A glutamate on one strand of the target, an Hsp20 family protein from a Candidatus Bathyarchaeota archaeon, meets the starting nanobody's CDR2 loop through both backbone and side-chain hydrogen bonds. Every structure and binding change here comes from computation, not measurement.

Target: MKEPEPLIDIFQNGDNIMVVAELKGFRKENIKARVEKRRLVLSANAHGRSYHKILSLPKAVVPESMRMAYKNGVVEIILKKAIEAKAIKELAG

Starting nanobody: QVQLQESGGGLVQAGGSLRLSCAASGSDVSKAFTTWYRQAPGKQREWVATMTSLGLTLYASSVEGRFTLSRDNAKNTVYLQMNSLKPEDTAVYYCNLLYRKRNYWGQGTQVTVSS

The predicted pose of the binder on its target:
Amino acid sequence: MKEPEPLIDIFQNGDNIMVVAELKGFRKENIKARVEKRRLVLSANAHGRSYHKILSLPKAVVPESMRMAYKNGVVEIILKKAIEAKAIKELAG
Amino acid sequence: QVQLQESGGGLVQAGGSLRLSCAASGSDVSKAFTTWYRQAPGKQREWVATMTSLGLTLYASSVEGRFTLSRDNAKNTVYLQMNSLKPEDTAVYYCNLLYRKRNYWGQGTQVTVSS
Repeated sequence: MKEPEPLIDIFQNGDNIMVVAELKGFRKENIKARVEKRRLVLSANAHGRSYHKILSLPKAVVPESMRMAYKNGVVEIILKKAIEAKAIKELAG
Repeated sequence: QVQLQESGGGLVQAGGSLRLSCAASGSDVSKAFTTWYRQAPGKQREWVATMTSLGLTLYASSVEGRFTLSRDNAKNTVYLQMNSLKPEDTAVYYCNLLYRKRNYWGQGTQVTVSS
């Protein structure tokens, strides 16, 4: 059966970037996420299946802030925006 | 259809505690992102805390360690426990629900912390 490309949504809320992806057919331990400034590398590997995606984020982020969860075929990643973006937002209001 | 009912605001002495509730209907909070914002008079709206659908939590640095999010899926409600309150926490607190790619807002609840 032909599988559609996984759905990925990126949201911004205050100082957060939130990434939600449908990624069925894996286990939590099979999923890895890594971030460098504006890039999020999302990968998953299991028997007979692999997934690898590089996502451009709308703002630079603090890599140490990353939190990830996976349940019911959905992966969630939350990242805080970098301080320079917050300084600009403070001026703009 | 989606509705949010906020409660738990009020007047409290510095150092005190309050628990805000964001009860949702027409939705499933376990499939939504719930975010609290606050706005003090003359100030810009400020992000306070977010709980993801899968239960990840993030807090603004000004409230981390003092505020705690929790969720009761049976009551379709997200709570914000606010401890060690300071006068600078005085604001109208708003609940936002991001559900099926749409944002829904509550009416806000006033929190006033006296010194």

Numbering runs sequentially along each chain, not by an antibody scheme. Each variant edits the working design, the best binder so far, and is compared with it.

## Variant 1

Problem: If p.Leu98Glu were made, would you predict a stronger or weaker binder?

Solution: Weaker, so the starting design stays. Leu98 in CDR3 rests against target Phe11, whereas glutamate finds no lasting partner. Losing that hydrophobic contact is the likely cost.

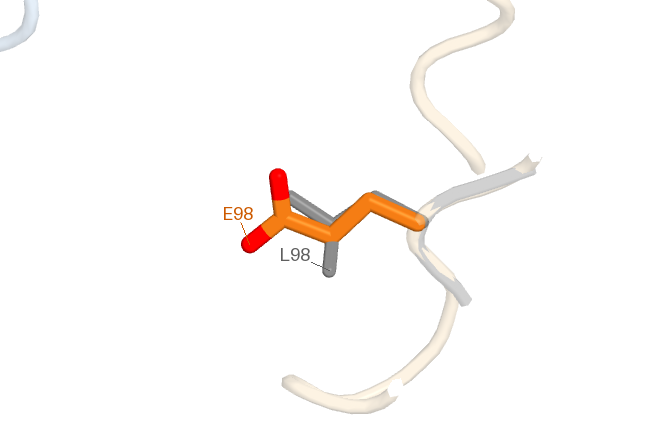
Position 98 after p.Leu98Glu, with the old binder overlaid, the old side chain gray and the new orange; target residues, blue in other close-ups, are too distant to appear. Only one of the repeated predictions is pictured each time, with dashes for its possible hydrogen bonds; the description keeps to bonds found in a majority of the models.

## Variant 2

Problem: Is p.Leu58Glu + p.Asn103Thr a weaker or stronger predicted partner for the target?

Solution: Apparently neither, and it is not kept. In CDR2, Glu58 retains leucine's contact with target Ile78 and adds salt bridges to Arg67 and Lys80, perhaps only repaying the cost of shedding water. Position 103 holds no stable contact either way.

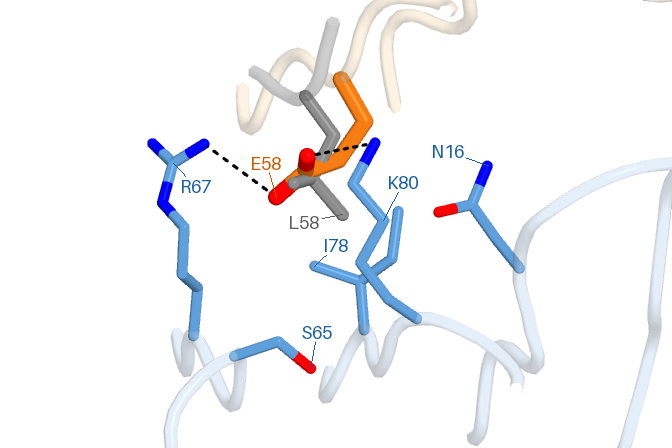
p.Leu58Glu beside target Arg67, Ile78 and Lys80.

## Variant 3

Problem: Does p.Ala32Ser + p.Ser53Ala weaken or strengthen predicted binding?

Solution: It strengthens it, and this becomes the working design. Ala53 gives up serine's side-chain hydrogen bond to target Glu76 but keeps the backbone one. Position 32 in CDR1 stays uninvolved, while binder Leu58 gains target Asn16. These contacts do not clearly explain the gain.

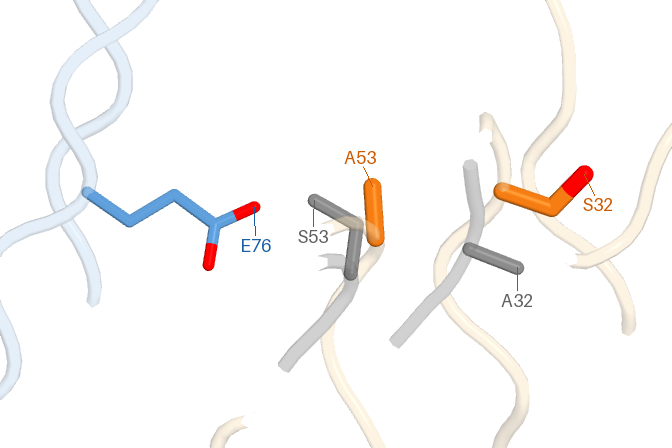
p.Ala32Ser + p.Ser53Ala, with target Glu76.

## Variant 4

Problem: Would the binder be expected to bind better or worse after p.Ala53Lys + p.Leu54Trp?

Solution: Worse, apparently, so both edits are dropped. The backbone bonds to target Glu76 survive, but lysine adds no salt bridge and tryptophan loses leucine's contact with target Tyr70. Binder Phe33 also leaves target Val20 and Glu76, suggesting that the added bulk shifts the fit.

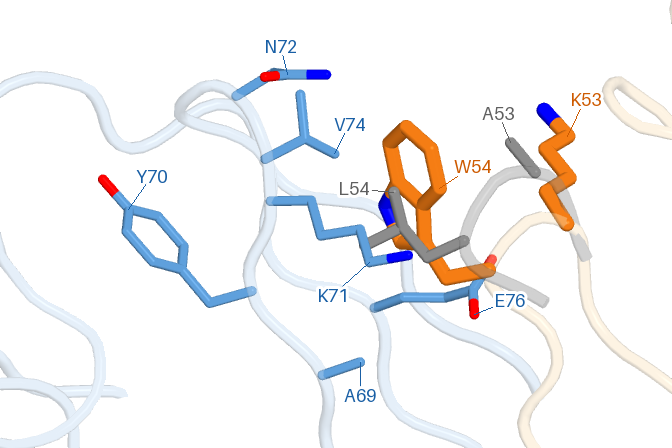
p.Ala53Lys + p.Leu54Trp near target Ala69, Tyr70, Lys71 and Glu76.

## Variant 5

Problem: Would you predict a stronger or weaker binder from p.Thr50Asp + p.Leu56Ala + p.Lys101Tyr?

Solution: Much weaker, and it is discarded, with no reliable placement on the target. Previously, Thr50 hydrogen-bonds to target Asn13, Leu56 covers Ala69 and Ile78, and Lys101 grazes Asp9. Introducing a charge while removing hydrophobic cover may be responsible.

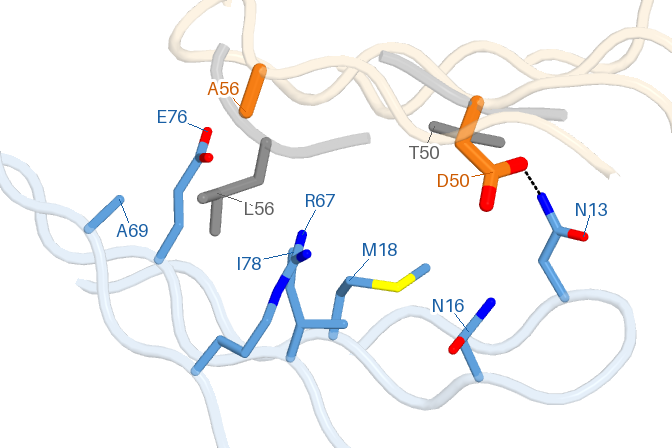
p.Thr50Asp and p.Leu56Ala near target Asn13, Ala69 and Ile78.

## Variant 6

Problem: Is p.Phe33His a weaker or stronger predicted partner?

Solution: Weaker, it appears, so Phe33 stays. This CDR1 ring spans target Met18, Val20 and Glu76, while histidine reaches only Met18. A smaller, more polar ring probably suits this largely hydrophobic patch less well.

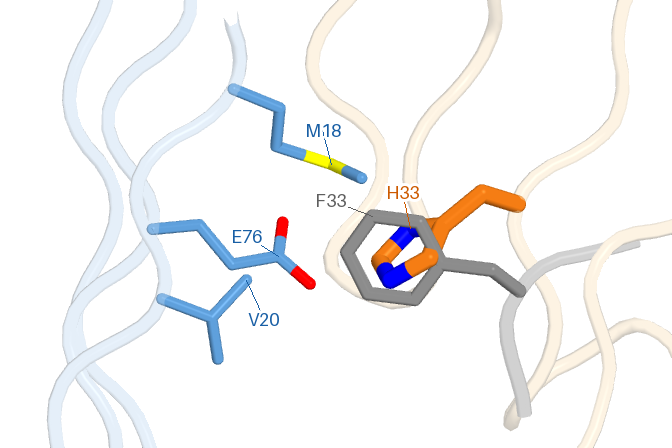
p.Phe33His with target Met18, Val20 and Glu76.

## Variant 7

Problem: Does p.Ala53Pro + p.Lys101Glu weaken or strengthen modelled binding?

Solution: It weakens it, and neither edit is kept. Proline has no backbone NH to donate, and position 53 loses its hydrogen bond to target Glu76. Glu101 loses lysine's faint contact with target Asp9, which it could repel. Either may contribute.

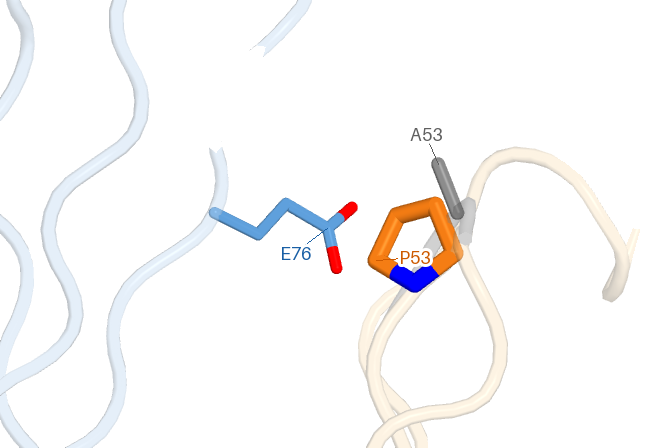
p.Ala53Pro beside target Glu76.

## Variant 8

Problem: Should binding be predicted better or worse after p.Leu54Met + p.Leu56Phe + p.Leu58Phe?

Solution: Far worse, so the leucines stay. Yet each replacement touches more of the target: Met54 adds Val74 and Val75, Phe56 adds Arg67, Met68 and Glu76, and Phe58 adds Arg67. The contacts do not explain the loss, though crowding within CDR2 is possible.

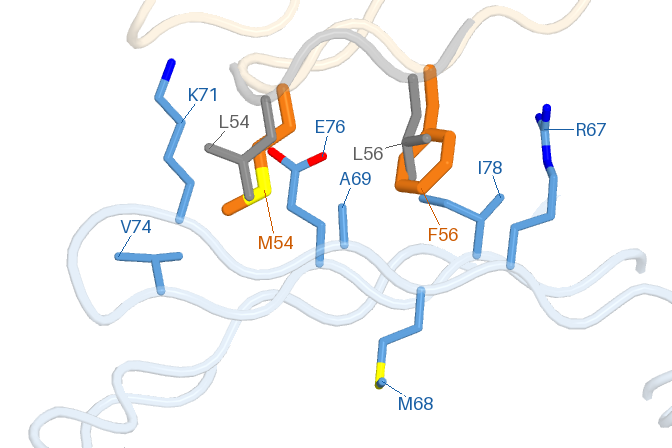
p.Leu54Met and p.Leu56Phe near target Arg67, Ala69, Val74 and Glu76.

## Variant 9

Problem: If p.Thr50Gln were made, would you predict a stronger or weaker binder?

Solution: Weaker, so Thr50 remains. Glutamine keeps the hydrogen bond to target Asn13 and reaches Met18, but binder Phe33 loses target Glu76. The longer side chain may disturb its neighbors.

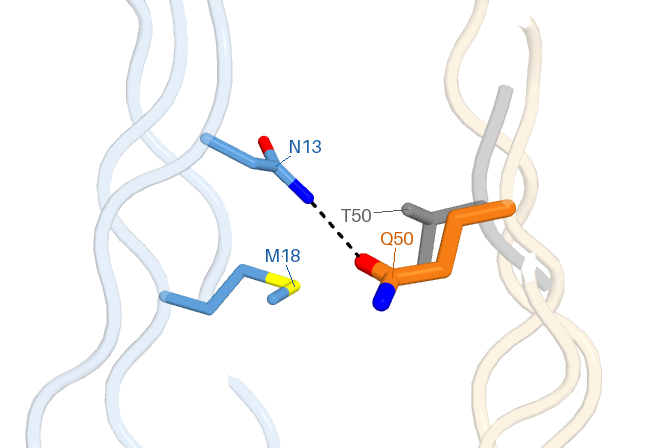
p.Thr50Gln with target Asn13 and Met18.

## Variant 10

Problem: Is p.Leu58Arg + p.Lys101Gly a weaker or stronger predicted partner?

Solution: Apparently neither, leaving the working design unchanged. Arg58 trades target Met18 for hydrogen bonds to Asn16 and the backbone of Ser65 and Ile78. Gly101 loses only a glancing contact with target Asp9. Position 58 seems to tolerate either charge.

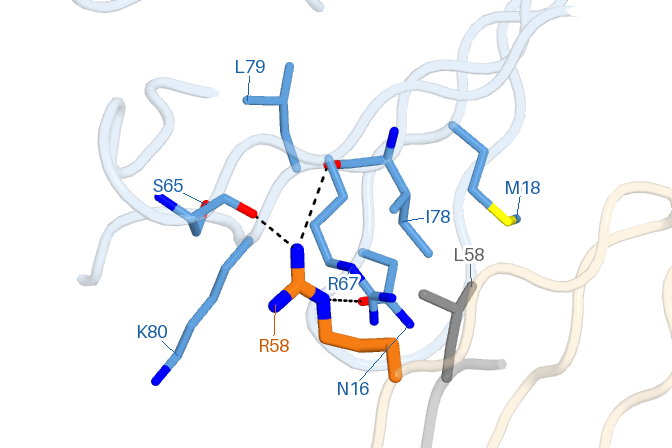
p.Leu58Arg among target Asn16, Ser65 and Ile78.

## Variant 11

Problem: Does p.Phe33Ser + p.Thr52His + p.Lys101His weaken or strengthen predicted binding?

Solution: It weakens it greatly, leaving the binder's position uncertain, and is rejected. The edits remove the ring over target Met18 and Val20, the hydroxyl bonded to Glu76, and the lysine near Asp9. Their separate effects are unknown.

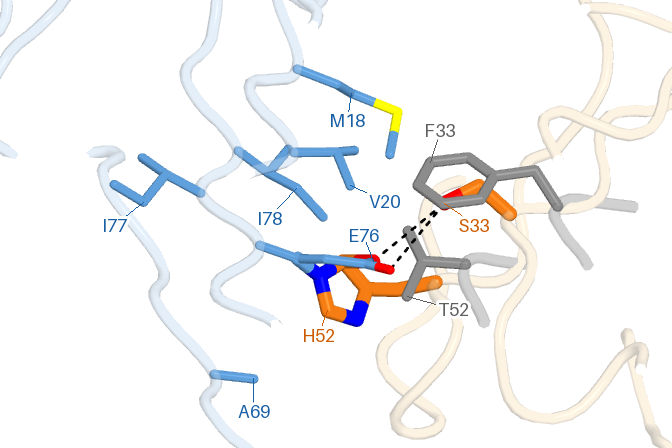
p.Phe33Ser and p.Thr52His near target Met18, Val20 and Glu76.

## Variant 12

Problem: Would you expect better or worse binding after p.Phe33Pro + p.Thr50Lys?

Solution: Much worse in the model, so neither is kept. Pro33 loses phenylalanine's contacts, Lys50 merely brushes target Asn13 and Met18 without threonine's hydrogen bond, and the binder shifts. Together they seem to undo the anchoring around target Met18.

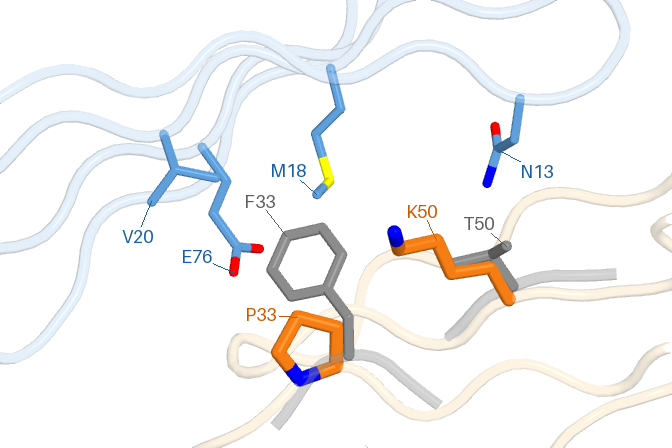
p.Phe33Pro + p.Thr50Lys with target Asn13, Met18, Val20 and Glu76.

## Variant 13

Problem: Would you predict a stronger or weaker binder from p.Leu54Tyr + p.Leu58Gln + p.Leu98Glu?

Solution: Stronger, and all three edits enter the working design. Tyr54 exchanges target Tyr70 for Val74 and hydrogen-bonds to the Lys71 backbone. Gln58 exchanges target Met18 for Lys80 and bonds to the Ser65 backbone. Glu98 leaves target Phe11 to bond with Asn13. Since p.Leu98Glu alone was unfavorable, the CDR2 edits are the likelier, but unproven, contributors.

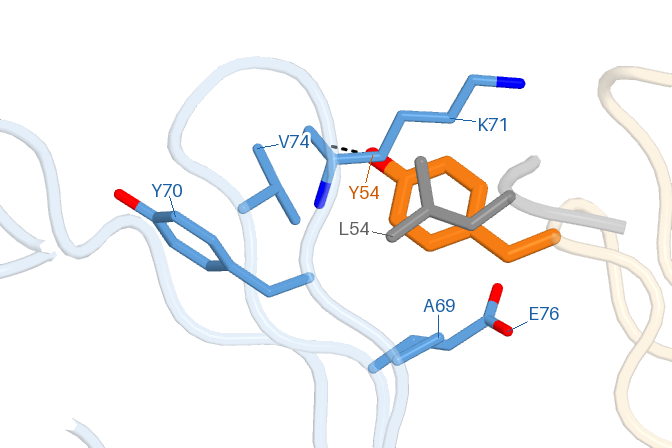
p.Leu54Tyr with target Ala69, Lys71, Val74 and Glu76.

## Variant 14

Problem: Is p.Ala53Ser + p.Tyr54Leu + p.Gln58Leu a weaker or stronger predicted partner?

Solution: Far weaker, it appears, so these reversions are dropped. Ser53 regains its side-chain bond to target Glu76, but the leucines cannot bond to the target backbone at Lys71 and Ser65. This supports the value of the CDR2 edits as a group.

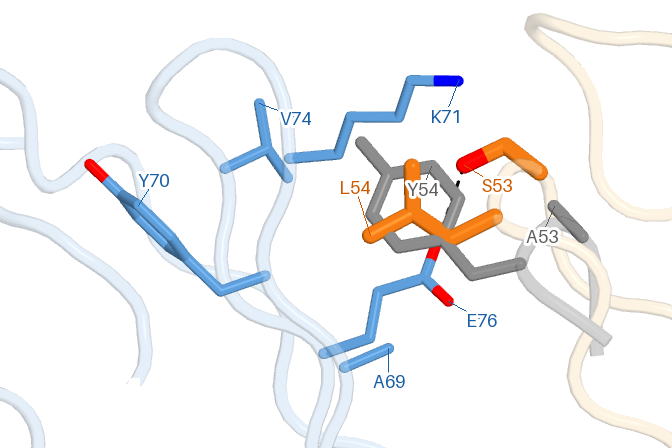
p.Ala53Ser and p.Tyr54Leu near target Lys71 and Glu76.

## Variant 15

Problem: Does p.Thr50Ser weaken or strengthen modelled binding?

Solution: It weakens it, so threonine stays. Thr50 now lightly touches target Asn13, Asn16 and Ile78. Serine hydrogen-bonds to Asn16, but binder Phe33 slides off target Phe11. With glutamine also unfavorable, threonine's compact, branched shape seems to matter.

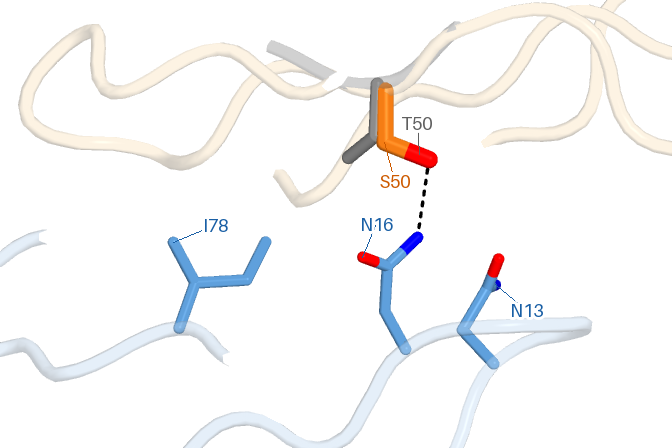
p.Thr50Ser among target Asn13, Asn16 and Ile78.

## Variant 16

Problem: Would the binder be expected to bind better or worse after p.Thr35Tyr?

Solution: Better, and this becomes the working design. In CDR1, threonine's hydrogen bond to target Asn13 gives way to a ring lying against Asn13 and Met18. Binder Tyr37 and Asn96 gain hydrogen bonds to target Asn13, so the ring probably fills space while neighbors satisfy the amide.

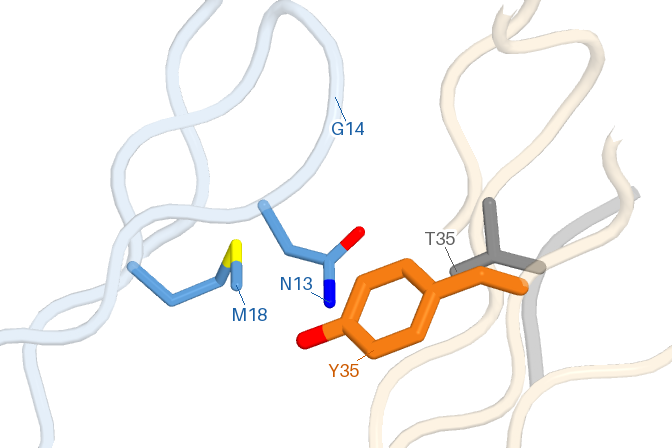
p.Thr35Tyr beside target Asn13, Gly14 and Met18.

## Variant 17

Problem: Would you predict a stronger or weaker binder from p.Thr52Pro + p.Asn103Ala?

Solution: Much weaker, with no dependable binding arrangement, so it is discarded. Thr52 hydrogen-bonds to target Glu76 and touches Ile78, while Asn103 now bonds to target Asn13. Neither replacement side chain can hydrogen-bond, and proline may also distort CDR2.

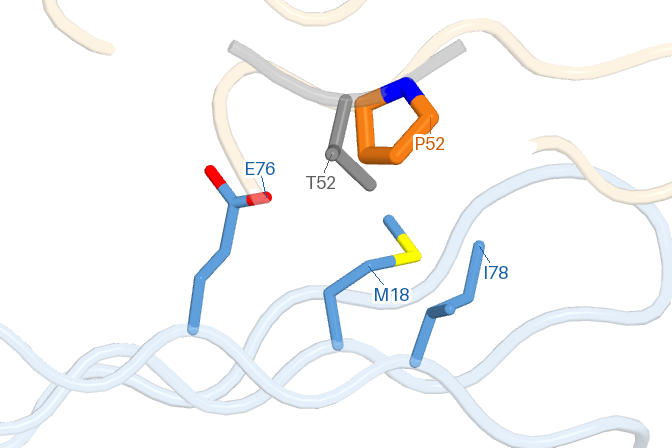
p.Thr52Pro overlaid on the earlier design's pose, with target Met18, Glu76 and Ile78.

## Variant 18

Problem: Is p.Ala53Tyr + p.Thr57Trp + p.Glu98Met a weaker or stronger predicted partner?

Solution: Far weaker, it appears, and it is not kept. Positions 53 and 57 retain their backbone bonds to target Glu76 and Arg67, and Trp57 also leans on Arg67. Met98 meets target Phe11, as Glu98 now does. The contacts leave the loss unexplained.

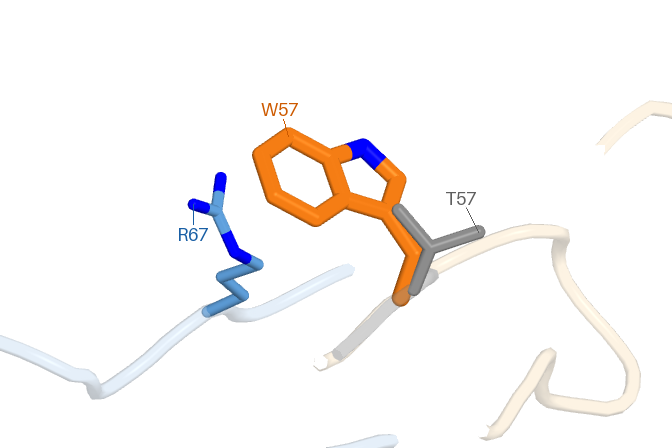
p.Thr57Trp, within the combined variant, beside target Arg67.

## Variant 19

Problem: Does p.Thr57Trp alone weaken or strengthen predicted binding?

Solution: It weakens it greatly, and the complex can no longer be modelled with confidence, so Thr57 stays. Threonine bonds through its backbone to target Arg67, and a bulky indole may strain this part of CDR2. This edit could account for the previous loss too.

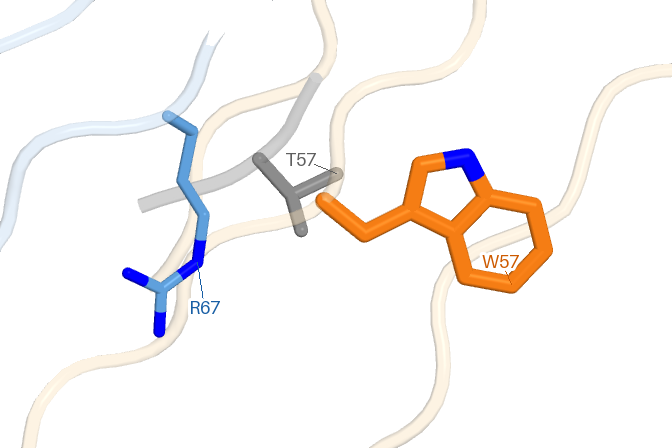
p.Thr57Trp on its own, beside target Arg67.

## What the target wants

The best design is variant 16, carrying p.Ala32Ser + p.Thr35Tyr + p.Ser53Ala + p.Leu54Tyr + p.Leu58Gln + p.Leu98Glu. It is predicted to bind far better than the starting nanobody, with a confidently modelled interface.

Final nanobody: QVQLQESGGGLVQAGGSLRLSCAASGSDVSKSFTYWYRQAPGKQREWVATMTAYGLTQYASSVEGRFTLSRDNAKNTVYLQMNSLKPEDTAVYYCNLEYRKRNYWGQGTQVTVSS

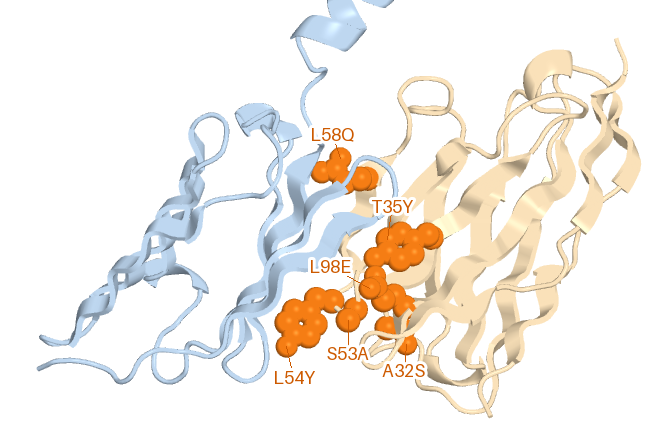
The final complex, target pale blue and binder pale orange, with side chains changed from the start as orange spheres.

The predictions favor aromatic rings at binder positions 33 and 35, covering target Phe11, Met18 and Val20, with polar partners for target Asn13 at binder positions 37, 96 and 103.

In CDR2 they favor compact threonines at 50, 52 and 57, alanine at 53 and leucine at 56, preserving the hydrogen bonds to target Glu76 and Arg67. Tyr54 and Gln58, whose side chains bond to the target backbone, are favored in combination, although position 58 also tolerates charge.

They disfavor histidine at 33, glutamine or serine at 50, and especially tryptophan at 57. Prolines in CDR2 and several bulky replacements there at once appear only in weaker variants, so extra contact alone is a poor guide to predicted binding.